# Mutating a nanobody against a cupin domain

The starting design is a nanobody (VHH) modelled against a cupin domain-containing protein from Chitinophagaceae.

Starting nanobody: QVQLQESGGGLVQAGGSLRLSCAASGNGFRISSMGWYRQAPGKEREFVAGINRGGNTYYADSVKGRFTISRDNAKNTVYLQMNSLKPEDTAVYYCAVVAARRDNRYAPRLYWGQGTQVTVSS

Target: MSNFITLDKLKTKDALEGATVSFFQTDYQTVGYTVMKAGAEVPLHQHPQEAIDIVLEGMLQMTIGESTGILIRGMTSFVPSNVPHTAKAITDCKVITILHPQRKI

A model of the two together, with the target as the first chain:
């Protein structure tokens, strides 16, 4: 795997209605790149990986445990291990998600 | 306020089935994502399944293929069909929903039911 990665050149998969995902992995982490159309919604869930979400474009609403926030370009969320969360694209969005430990794809 | 009314828990033998229901109500609220969590004695609450308003689902690995989540948007009700039950599925099952006021005065919040006991005997 190259040490230099262009996110928009990664192979995409449909993730859910209105969203695609691409990713690369290191030995310890999964880095996801999600492109969402306005209105796309990630279902309520949780996972053992902690997650950092970084908004590159658009307006993303996240509910993490008891807190809800709006994230725009440059803003970041931290989702601790096994905390319930969901996300909704208010506008078209581009989001990086860093998961540790790595996730089986 | 959003109120959650769970039902369908009980005692069942291993290999059996149960269907849980959770009706969400709240004047002036819109329910978006819904899900099920469970907590066994001495353990932390864990995720079981989630479903968004459009019907996209997500399952914990431990229940994939055995449990099915579904929802009726007209009734704001979420269901969990639990098949091939095992003693390790014994837990209090909690309904969870994300809801926001229709008037947009407050951010969406996560709401929890009071739980329904599921006991699977060997």
């Amino acid at each position: 795997m190259s040490n230099f990665i262009t996110l928009d050149k990664l192979k995409t998969k449909d993730a859910l209605e209105g969203a695609t995902v691409s990713f690369f992995q290191t030995d310890y982490q999964t880095v996801g790149y999600t492109v969402m159309k306005a209105g796309a919604e990630v279902p309520l869930h949780q996972h053992p990986q902690e997650a950092i979400d970084i908004v590159l474009e658009g307006m993303l609403q996240m509910t993490i445990g008891e807190s809800t926030g709006i994230l725009i370009r440059g803003m970041t969320s931290f989702v601790p291990s096994n905390v319930p969360h969901t996300a909704k694209a208010i506008t078209d969005c581009k989001v990086i998600t860093i998961l540790h430990p790595q996730r089986k794809i | 306020q959003v109120q959650l009314q769970e039902s369908g828990g009980g005692l069942v033998q291993a290999g059996g089935s149960l269907r849980l229901s959770c009706a969400a109500s709240g004047n002036g609220f819109r329910i978006s994502s819904m899900g099920w969590y469970r907590q066994a004695p001495g353990k932390e609450r864990e995720f079981v399944a989630g479903i968004n308003r459009g019907g996209n689902t997500y399952y914990a690995d431990s229940v994939k293929g055995r449990f099915t989540i579904s929802r009726d948007n007209a009734k704001n009700t979420v269901y969990l069909q639990m098949n091939s039950l095992k003693p390790e599925d014994t837990a209090v099952y909690y309904c969870a929903v994300v809801a926001a006021r229709r008037d947009n005065r407050y951010a969406p919040r996560l709401y929890w039911g009071q739980g329904t006991q599921v006991t699977v005997s060997s």

Numbering runs sequentially along each chain, without an antibody scheme. All structures, and all gains, losses and neutral effects, are computed rather than measured.

The nanobody sits on a target loop, with binder S33, Y37, V98 and L110 gathered around target L44. Binder F47, in the framework, rests on target H45 and Q46. In CDR2, N52 hydrogen-bonds to the backbone of target E41, and in CDR3, P108 lies against target Q61 and T68. Each step mutates the parent, meaning the best design so far.

## S33N

Q: How would binding shift if the binder took on S33N?

A: It would likely weaken sharply. S33, in CDR1, packs against target L44 and hydrogen-bonds to its backbone. With asparagine, no reliable pose emerges. The longer side chain may not fit so near the target's main chain. The parent stays.

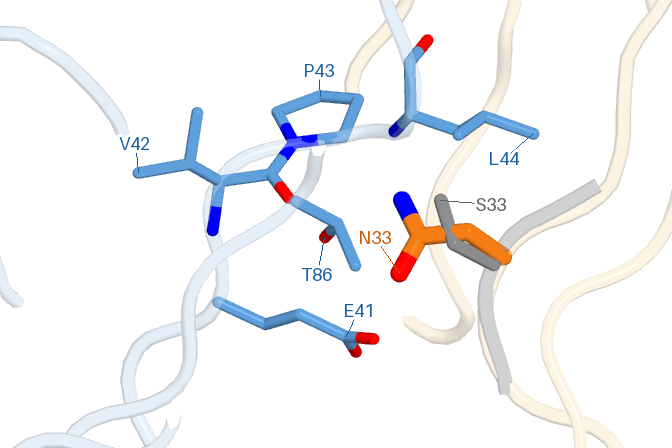
S33N overlaid on the parent's pose near target E41, P43 and L44, with the old side chain gray, the new one orange and target residues blue. Only one of the repeated predictions is pictured each time, with dashes for its possible hydrogen bonds; a bond that most other predictions lack is treated as absent in the text.

## R30D + V98M

Q: Is there any binding benefit from R30D + V98M?

A: None, the pair is a predicted liability. Aspartate would relieve the like-charge pairing of CDR1's R30 with target K88, but methionine lengthens CDR3's V98, which already meets target L44 and T86. The pose becomes uncertain, and neither mutation can be blamed alone. Both are dropped.

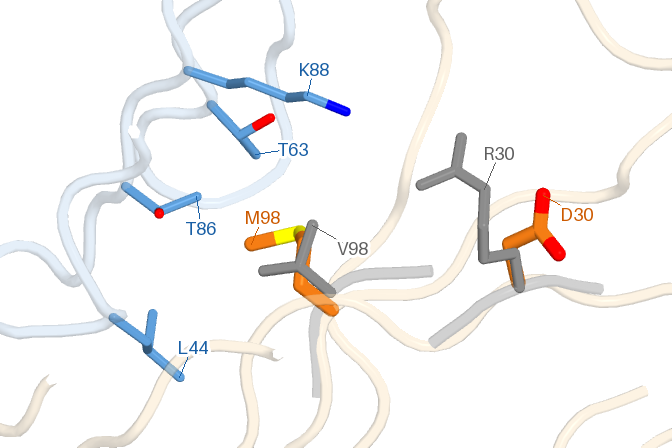
R30D + V98M with target L44, T63, T86 and K88.

## R30W + S32K

Q: Does the R30W + S32K variant gain or lose affinity?

A: It is predicted to lose a great deal. These CDR1 mutations remove a positive charge near target K88 and add one where S32 grazes target E41. The charges look suitable, yet the variant finds no dependable placement, perhaps because of the added bulk. Neither is kept.

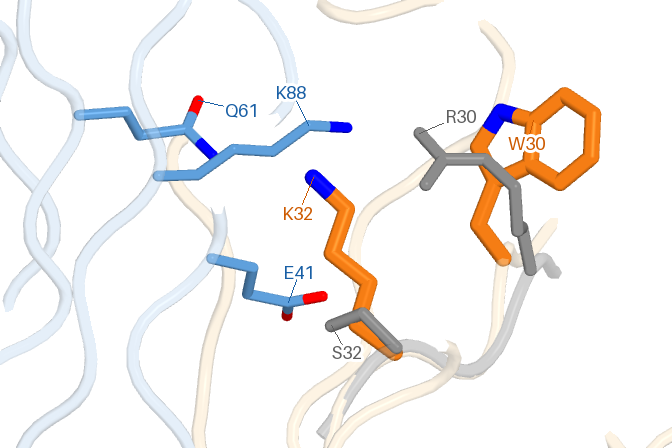
R30W + S32K overlaid on the parent's pose near target E41, Q61 and K88.

## S32N

Q: Is S32N likely to harm binding?

A: Yes, it is likely harmful. Serine only brushes target E41, and although asparagine could donate a hydrogen bond, the modelled pose loses its definition. Both replacements tried here are larger than serine, so space may be limited. S32 remains.

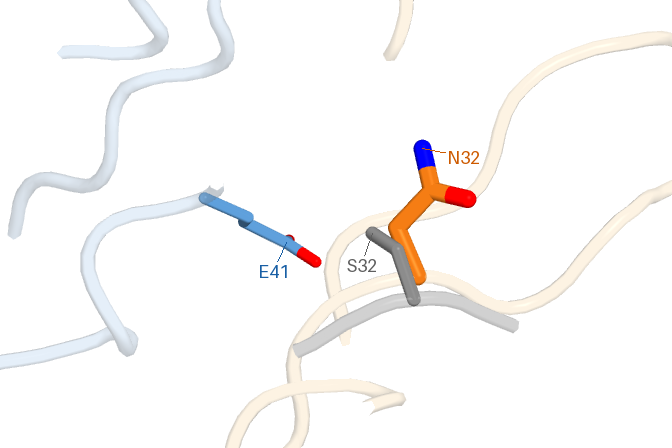
S32N beside target E41.

## R105P

Q: What would R105P do to binding?

A: It would probably strengthen it. R105, in CDR3, has no lasting target contact, and proline just grazes target Q61. The larger change is next door: binder Y106 now packs against target I90, while binder A107 eases off target T68. Proline restricts the backbone and may settle the loop in a useful shape. This variant becomes the parent.

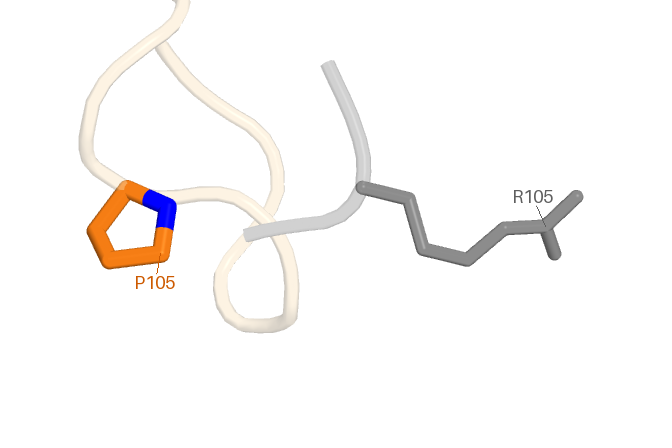
R105P, with the old binder overlaid on the new pose and no target residue near enough to draw.

## R109E

Q: Does R109E bring any binding benefit?

A: No, it is a large predicted liability. R109, in CDR3, lightly touches target E66, and glutamate leaves no credible pose. Putting an acid beside another acid plausibly turns attraction into repulsion. Arginine stays.

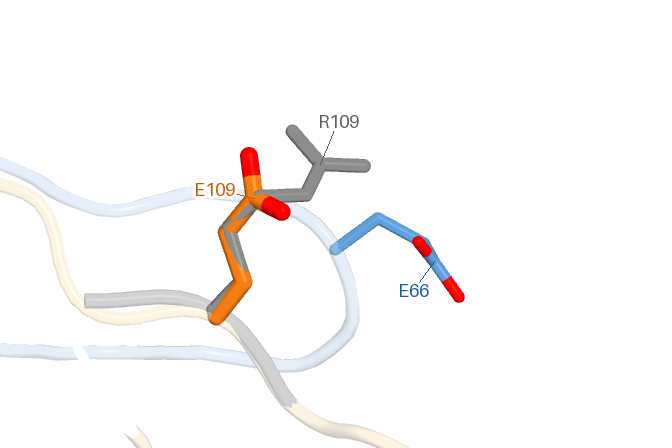
R109E overlaid on the parent's pose beside target E66.

## A96I

Q: Is affinity gained or lost with A96I?

A: Predicted affinity falls steeply. A96, at the base of CDR3, is just within reach of target L44. Isoleucine offers more hydrophobic surface, but the complex no longer models convincingly, suggesting that the branched side chain crowds the leucine. The mutation is discarded.

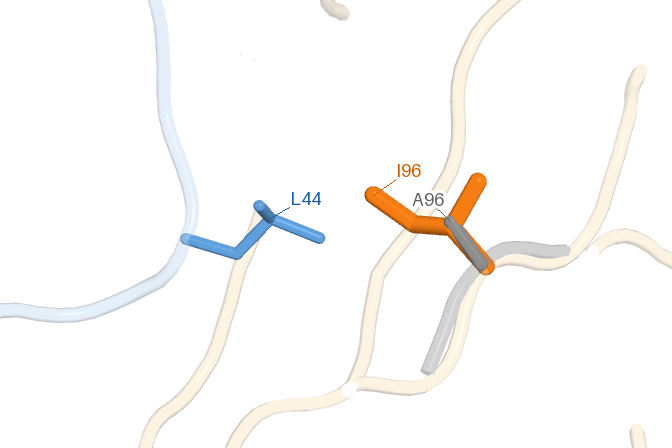
A96I overlaid on the parent's pose beside target L44.

## G35N

Q: Is G35N likely to hurt binding?

A: Yes, probably severely. G35, in CDR1, also borders target L44, and asparagine gives no trustworthy pose. Glycine's lack of a side chain may provide the room that the leucine occupies. The parent is unchanged.

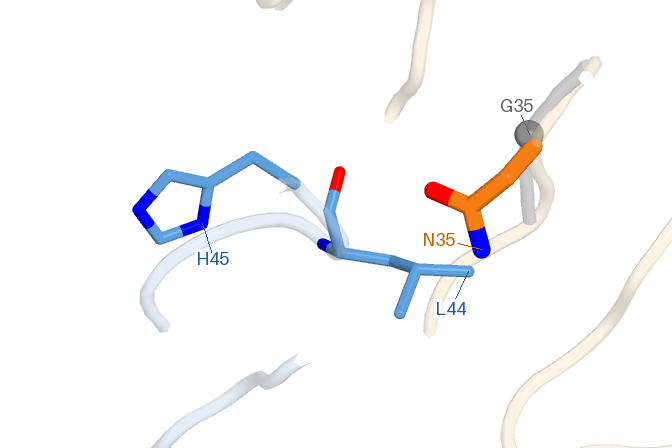
G35N overlaid on the parent's pose near target L44 and H45.

## N52L

Q: How would binding respond to N52L?

A: It would likely weaken greatly. N52 packs against target E41 and P43 and hydrogen-bonds to the E41 backbone. Leucine is similar in size but cannot make that bond, which may be why no firm pose is found. N52 is retained.

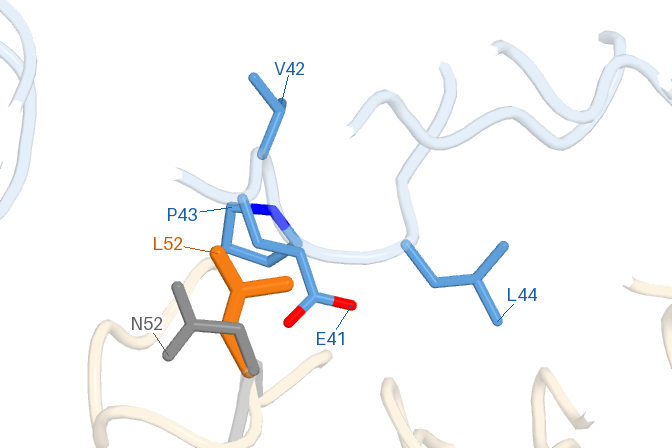
N52L overlaid on the parent's pose near target E41, V42, P43 and L44.

## N56S

Q: Is there any binding benefit from N56S?

A: Yes, a predicted benefit. N56, in CDR2, packs against target L16, whereas serine only skims target L16, E17 and P43. No new bond explains the gain, though a smaller residue may let the loop sit more comfortably. N56S is carried forward.

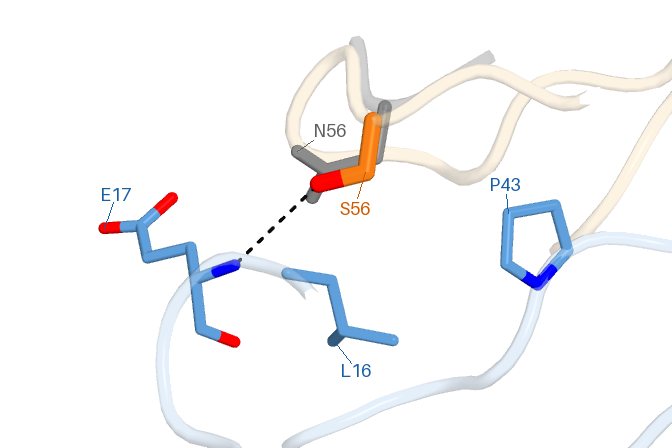
N56S with target L16, E17 and P43.

## S56M + V98Q

Q: Does the S56M + V98Q variant gain or lose affinity?

A: It loses heavily in the prediction. Methionine adds bulk near target L16, and glutamine brings a polar group to valine's contact with target L44 and T86. Either could account for the unresolved pose, and neither is kept.

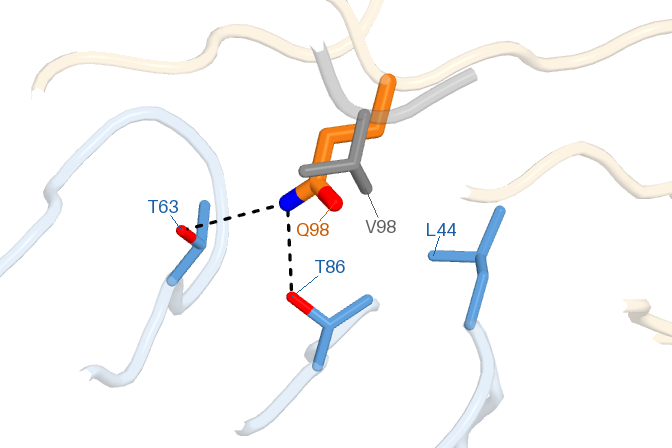
V98Q with target L44, T63 and T86.

## T57R + L110I

Q: Is T57R + L110I likely to be harmful?

A: No, it is likely beneficial. In CDR2, position 57 goes from grazing target P43 to having no steady contact. In CDR3, isoleucine keeps leucine's packing on target L44 and P84 and adds target T63 and G65. Binder Y37 and R109 gain hydrogen bonds to the backbones of target H45 and E66 respectively, and binder Y58 packs against target P43.

Isoleucine's earlier branching may suit this surface, but the mutations are not tested separately. Both enter the parent.

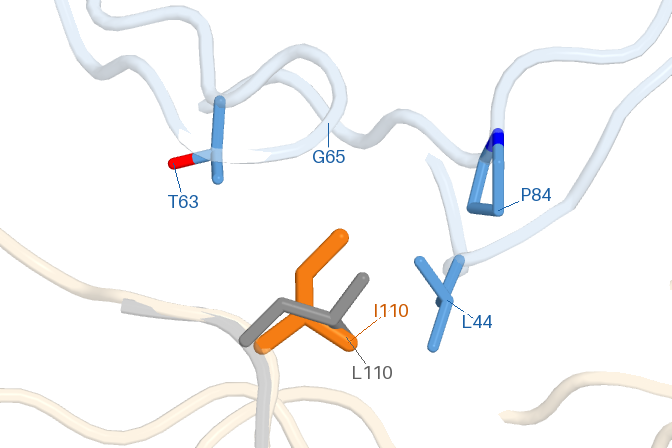
L110I with target L44, T63, G65 and P84.

## F29Y + P108R

Q: How would binding shift with F29Y + P108R?

A: It would probably strengthen. Position 29, in CDR1, makes no steady contact before or after. P108 packs against target Q61 and T68, with a backbone hydrogen bond to T68. Arginine keeps that bond, adds another from its backbone to target T63, and forms a salt bridge with target E41. It also hydrogen-bonds to target Q61 and packs against Q61 and K88, while binder S33 gains packing on target P43.

Arginine's reach and charge look like the main cause, though F29Y may contribute. Both are carried forward.

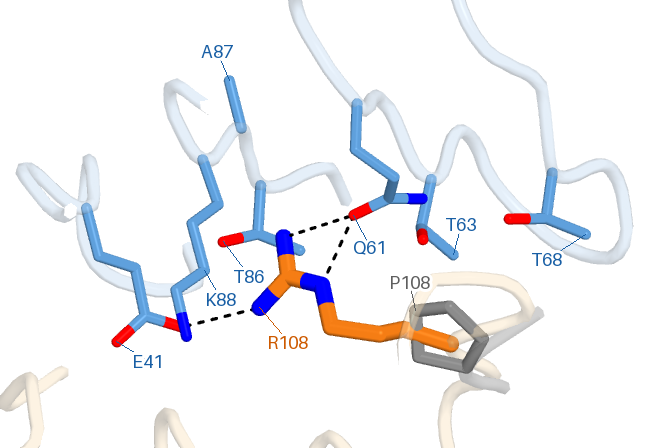
P108R with target residues including E41, Q61, T63, T68 and K88.

## S33T + I51A

Q: Does S33T + I51A offer any binding benefit?

A: None, it is a major predicted liability. S33 hydrogen-bonds with target E41 and L44, but threonine merely brushes target I72 and M75, implying a shifted pose. In CDR2, I51A gives up a faint contact with target P43. Binder N52 also leaves P43, and binder R108 loses its bonds to target Q61 and T63. Threonine's extra methyl may be the trouble, but I51A could share the blame. The parent stands.

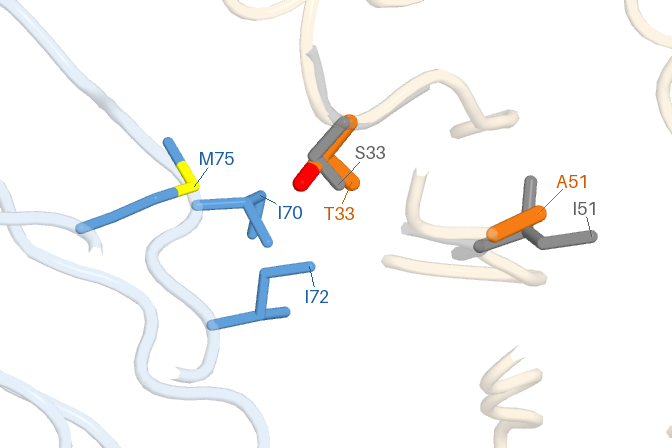
S33T + I51A, with the old binder overlaid on the new pose, near target I70, I72 and M75.

## G50Y

Q: Is affinity gained or lost with G50Y?

A: A large loss is predicted. G50, in CDR2, lies at the edge of target P43 and L44. Tyrosine yields no convincing pose, probably because its ring takes space that the target loop needs. Glycine stays.

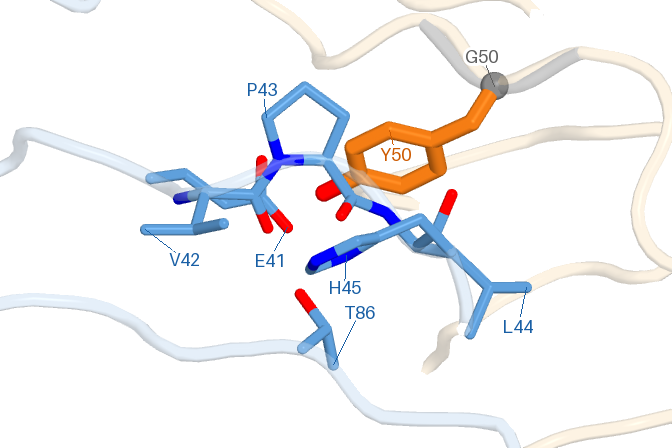
G50Y overlaid on the parent's pose near target E41 through H45 and T86.

## R108P + I110L

Q: Is R108P + I110L likely to harm binding?

A: Yes, likely by a lot. Restoring both original residues removes position 108's salt bridge with target E41 and its hydrogen bonds to target Q61 and T63. Position 110 loses target T63 and G65, and binder S33 comes away from target P43. F29Y and T57R are still present, which suggests that the CDR3 pair matters in its own right. R108 and I110 stay.

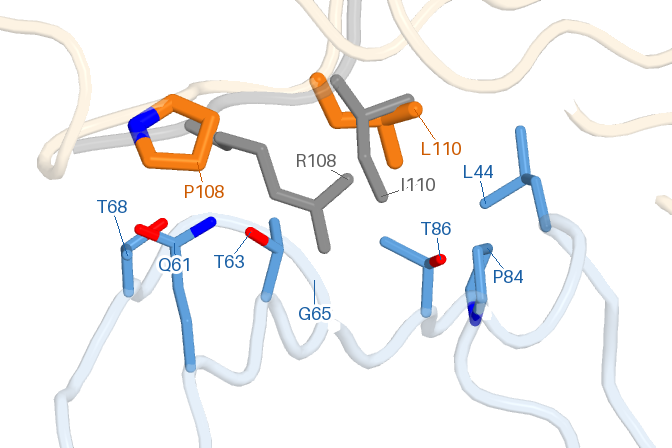
R108P + I110L with target residues including L44, Q61, T63, G65 and T68.

## A107D

Q: How would binding shift if the binder took on A107D?

A: It would probably not shift. Alanine and aspartate both barely reach target T68, so this CDR3 position may be exposed enough to accept a charge. Binder R108 gains a hydrogen bond to target T86, with no clear net benefit. The parent keeps alanine.

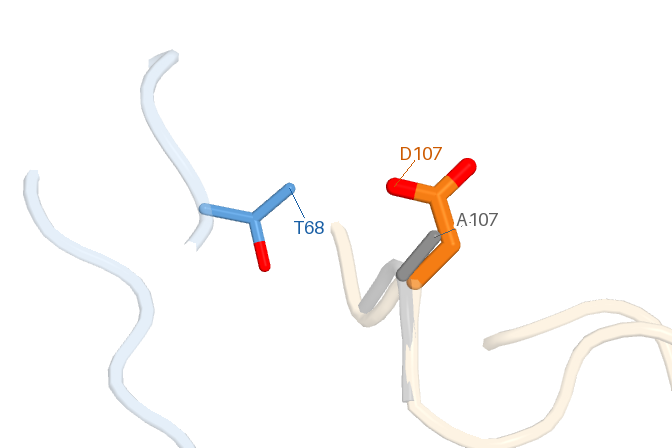
A107D beside target T68.

## R108M

Q: Is there any binding benefit from R108M?

A: No, it is a predicted liability. Methionine keeps the packing on target Q61 but none of arginine's salt bridge or hydrogen bonds. Binder Y106 gains a backbone bond to target Q61, while binder S32 loses a hydrogen bond it has in the parent to target E41. Length alone appears insufficient without the charged, hydrogen-bonding tip. R108 is kept.

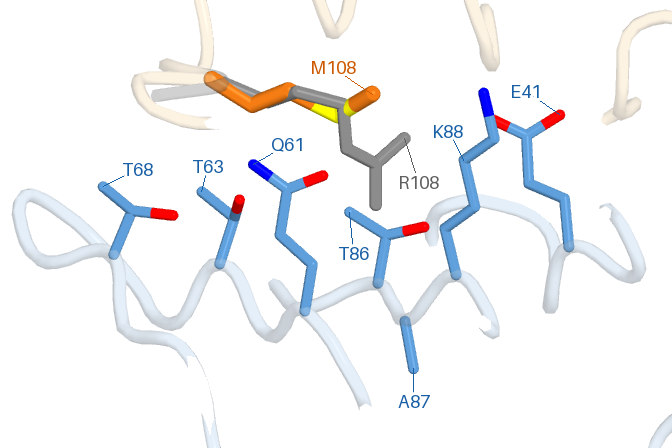
R108M with target residues including E41, Q61, T63, T68 and K88.

## S33V

Q: Does the S33V variant gain or lose affinity?

A: It is expected to lose much of it. Valine lacks the hydroxyl that bonds to the backbone of target L44, and no stable pose is found. Asparagine and threonine variants also fare poorly despite being polar, so serine's small size probably matters too. S33 remains.

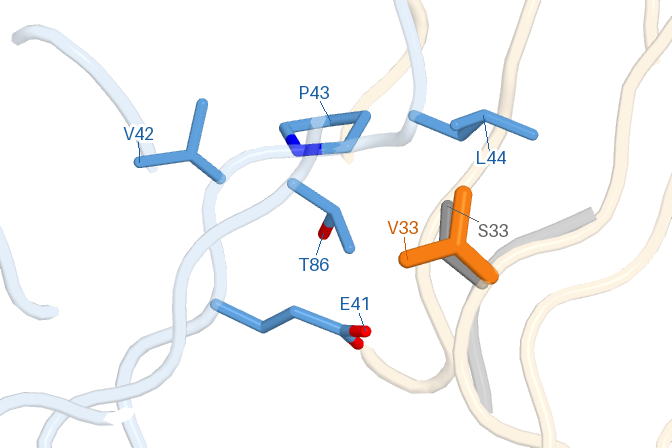
S33V overlaid on the parent's pose near target E41, P43 and L44.

## The best design and what the target wants

The best design carries F29Y + N56S + T57R + R105P + P108R + L110I. Its pose is confidently modelled, and its predicted binding is far better than at the start.

Final nanobody: QVQLQESGGGLVQAGGSLRLSCAASGNGYRISSMGWYRQAPGKEREFVAGINRGGSRYYADSVKGRFTISRDNAKNTVYLQMNSLKPEDTAVYYCAVVAARRDNPYARRIYWGQGTQVTVSS

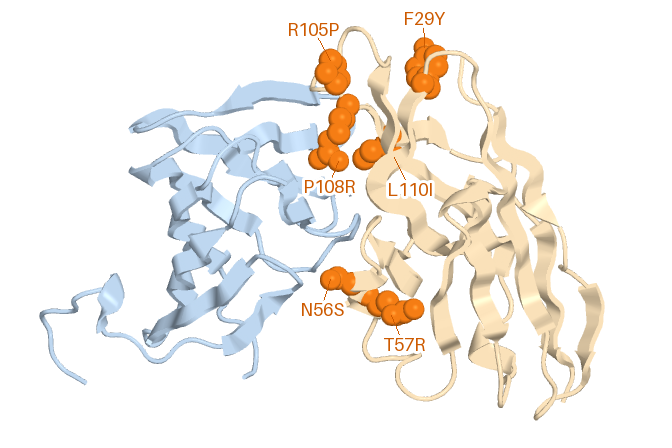
The final complex, with the target pale blue, the binder pale orange and side chains that differ from the start as orange spheres.

The predictions favor a close-fitting cradle for the target loop from E41 to Q46. Binder Y37, V98 and I110 supply hydrophobic packing around target L44, while G35, G50 and A96 appear to leave it room. Aromatic binder residues F47, Y58 and W112 cover target H45, Q46, P43 and P84 between them. Compact polar side chains at binder S32, S33 and N52 provide hydrogen bonds to target E41 and L44.

In CDR3, the predictions favor arginine at 108 to reach target E41 and Q61, and proline at 105, which accompanies Y106 packing against target I90. Serine suits CDR2 position 56, and position 107 tolerates aspartate.

They disfavor added bulk around target L44, larger residues at binder positions 32 and 33, loss of the polar groups at 52 and 108, and an acid at 109 facing target E66.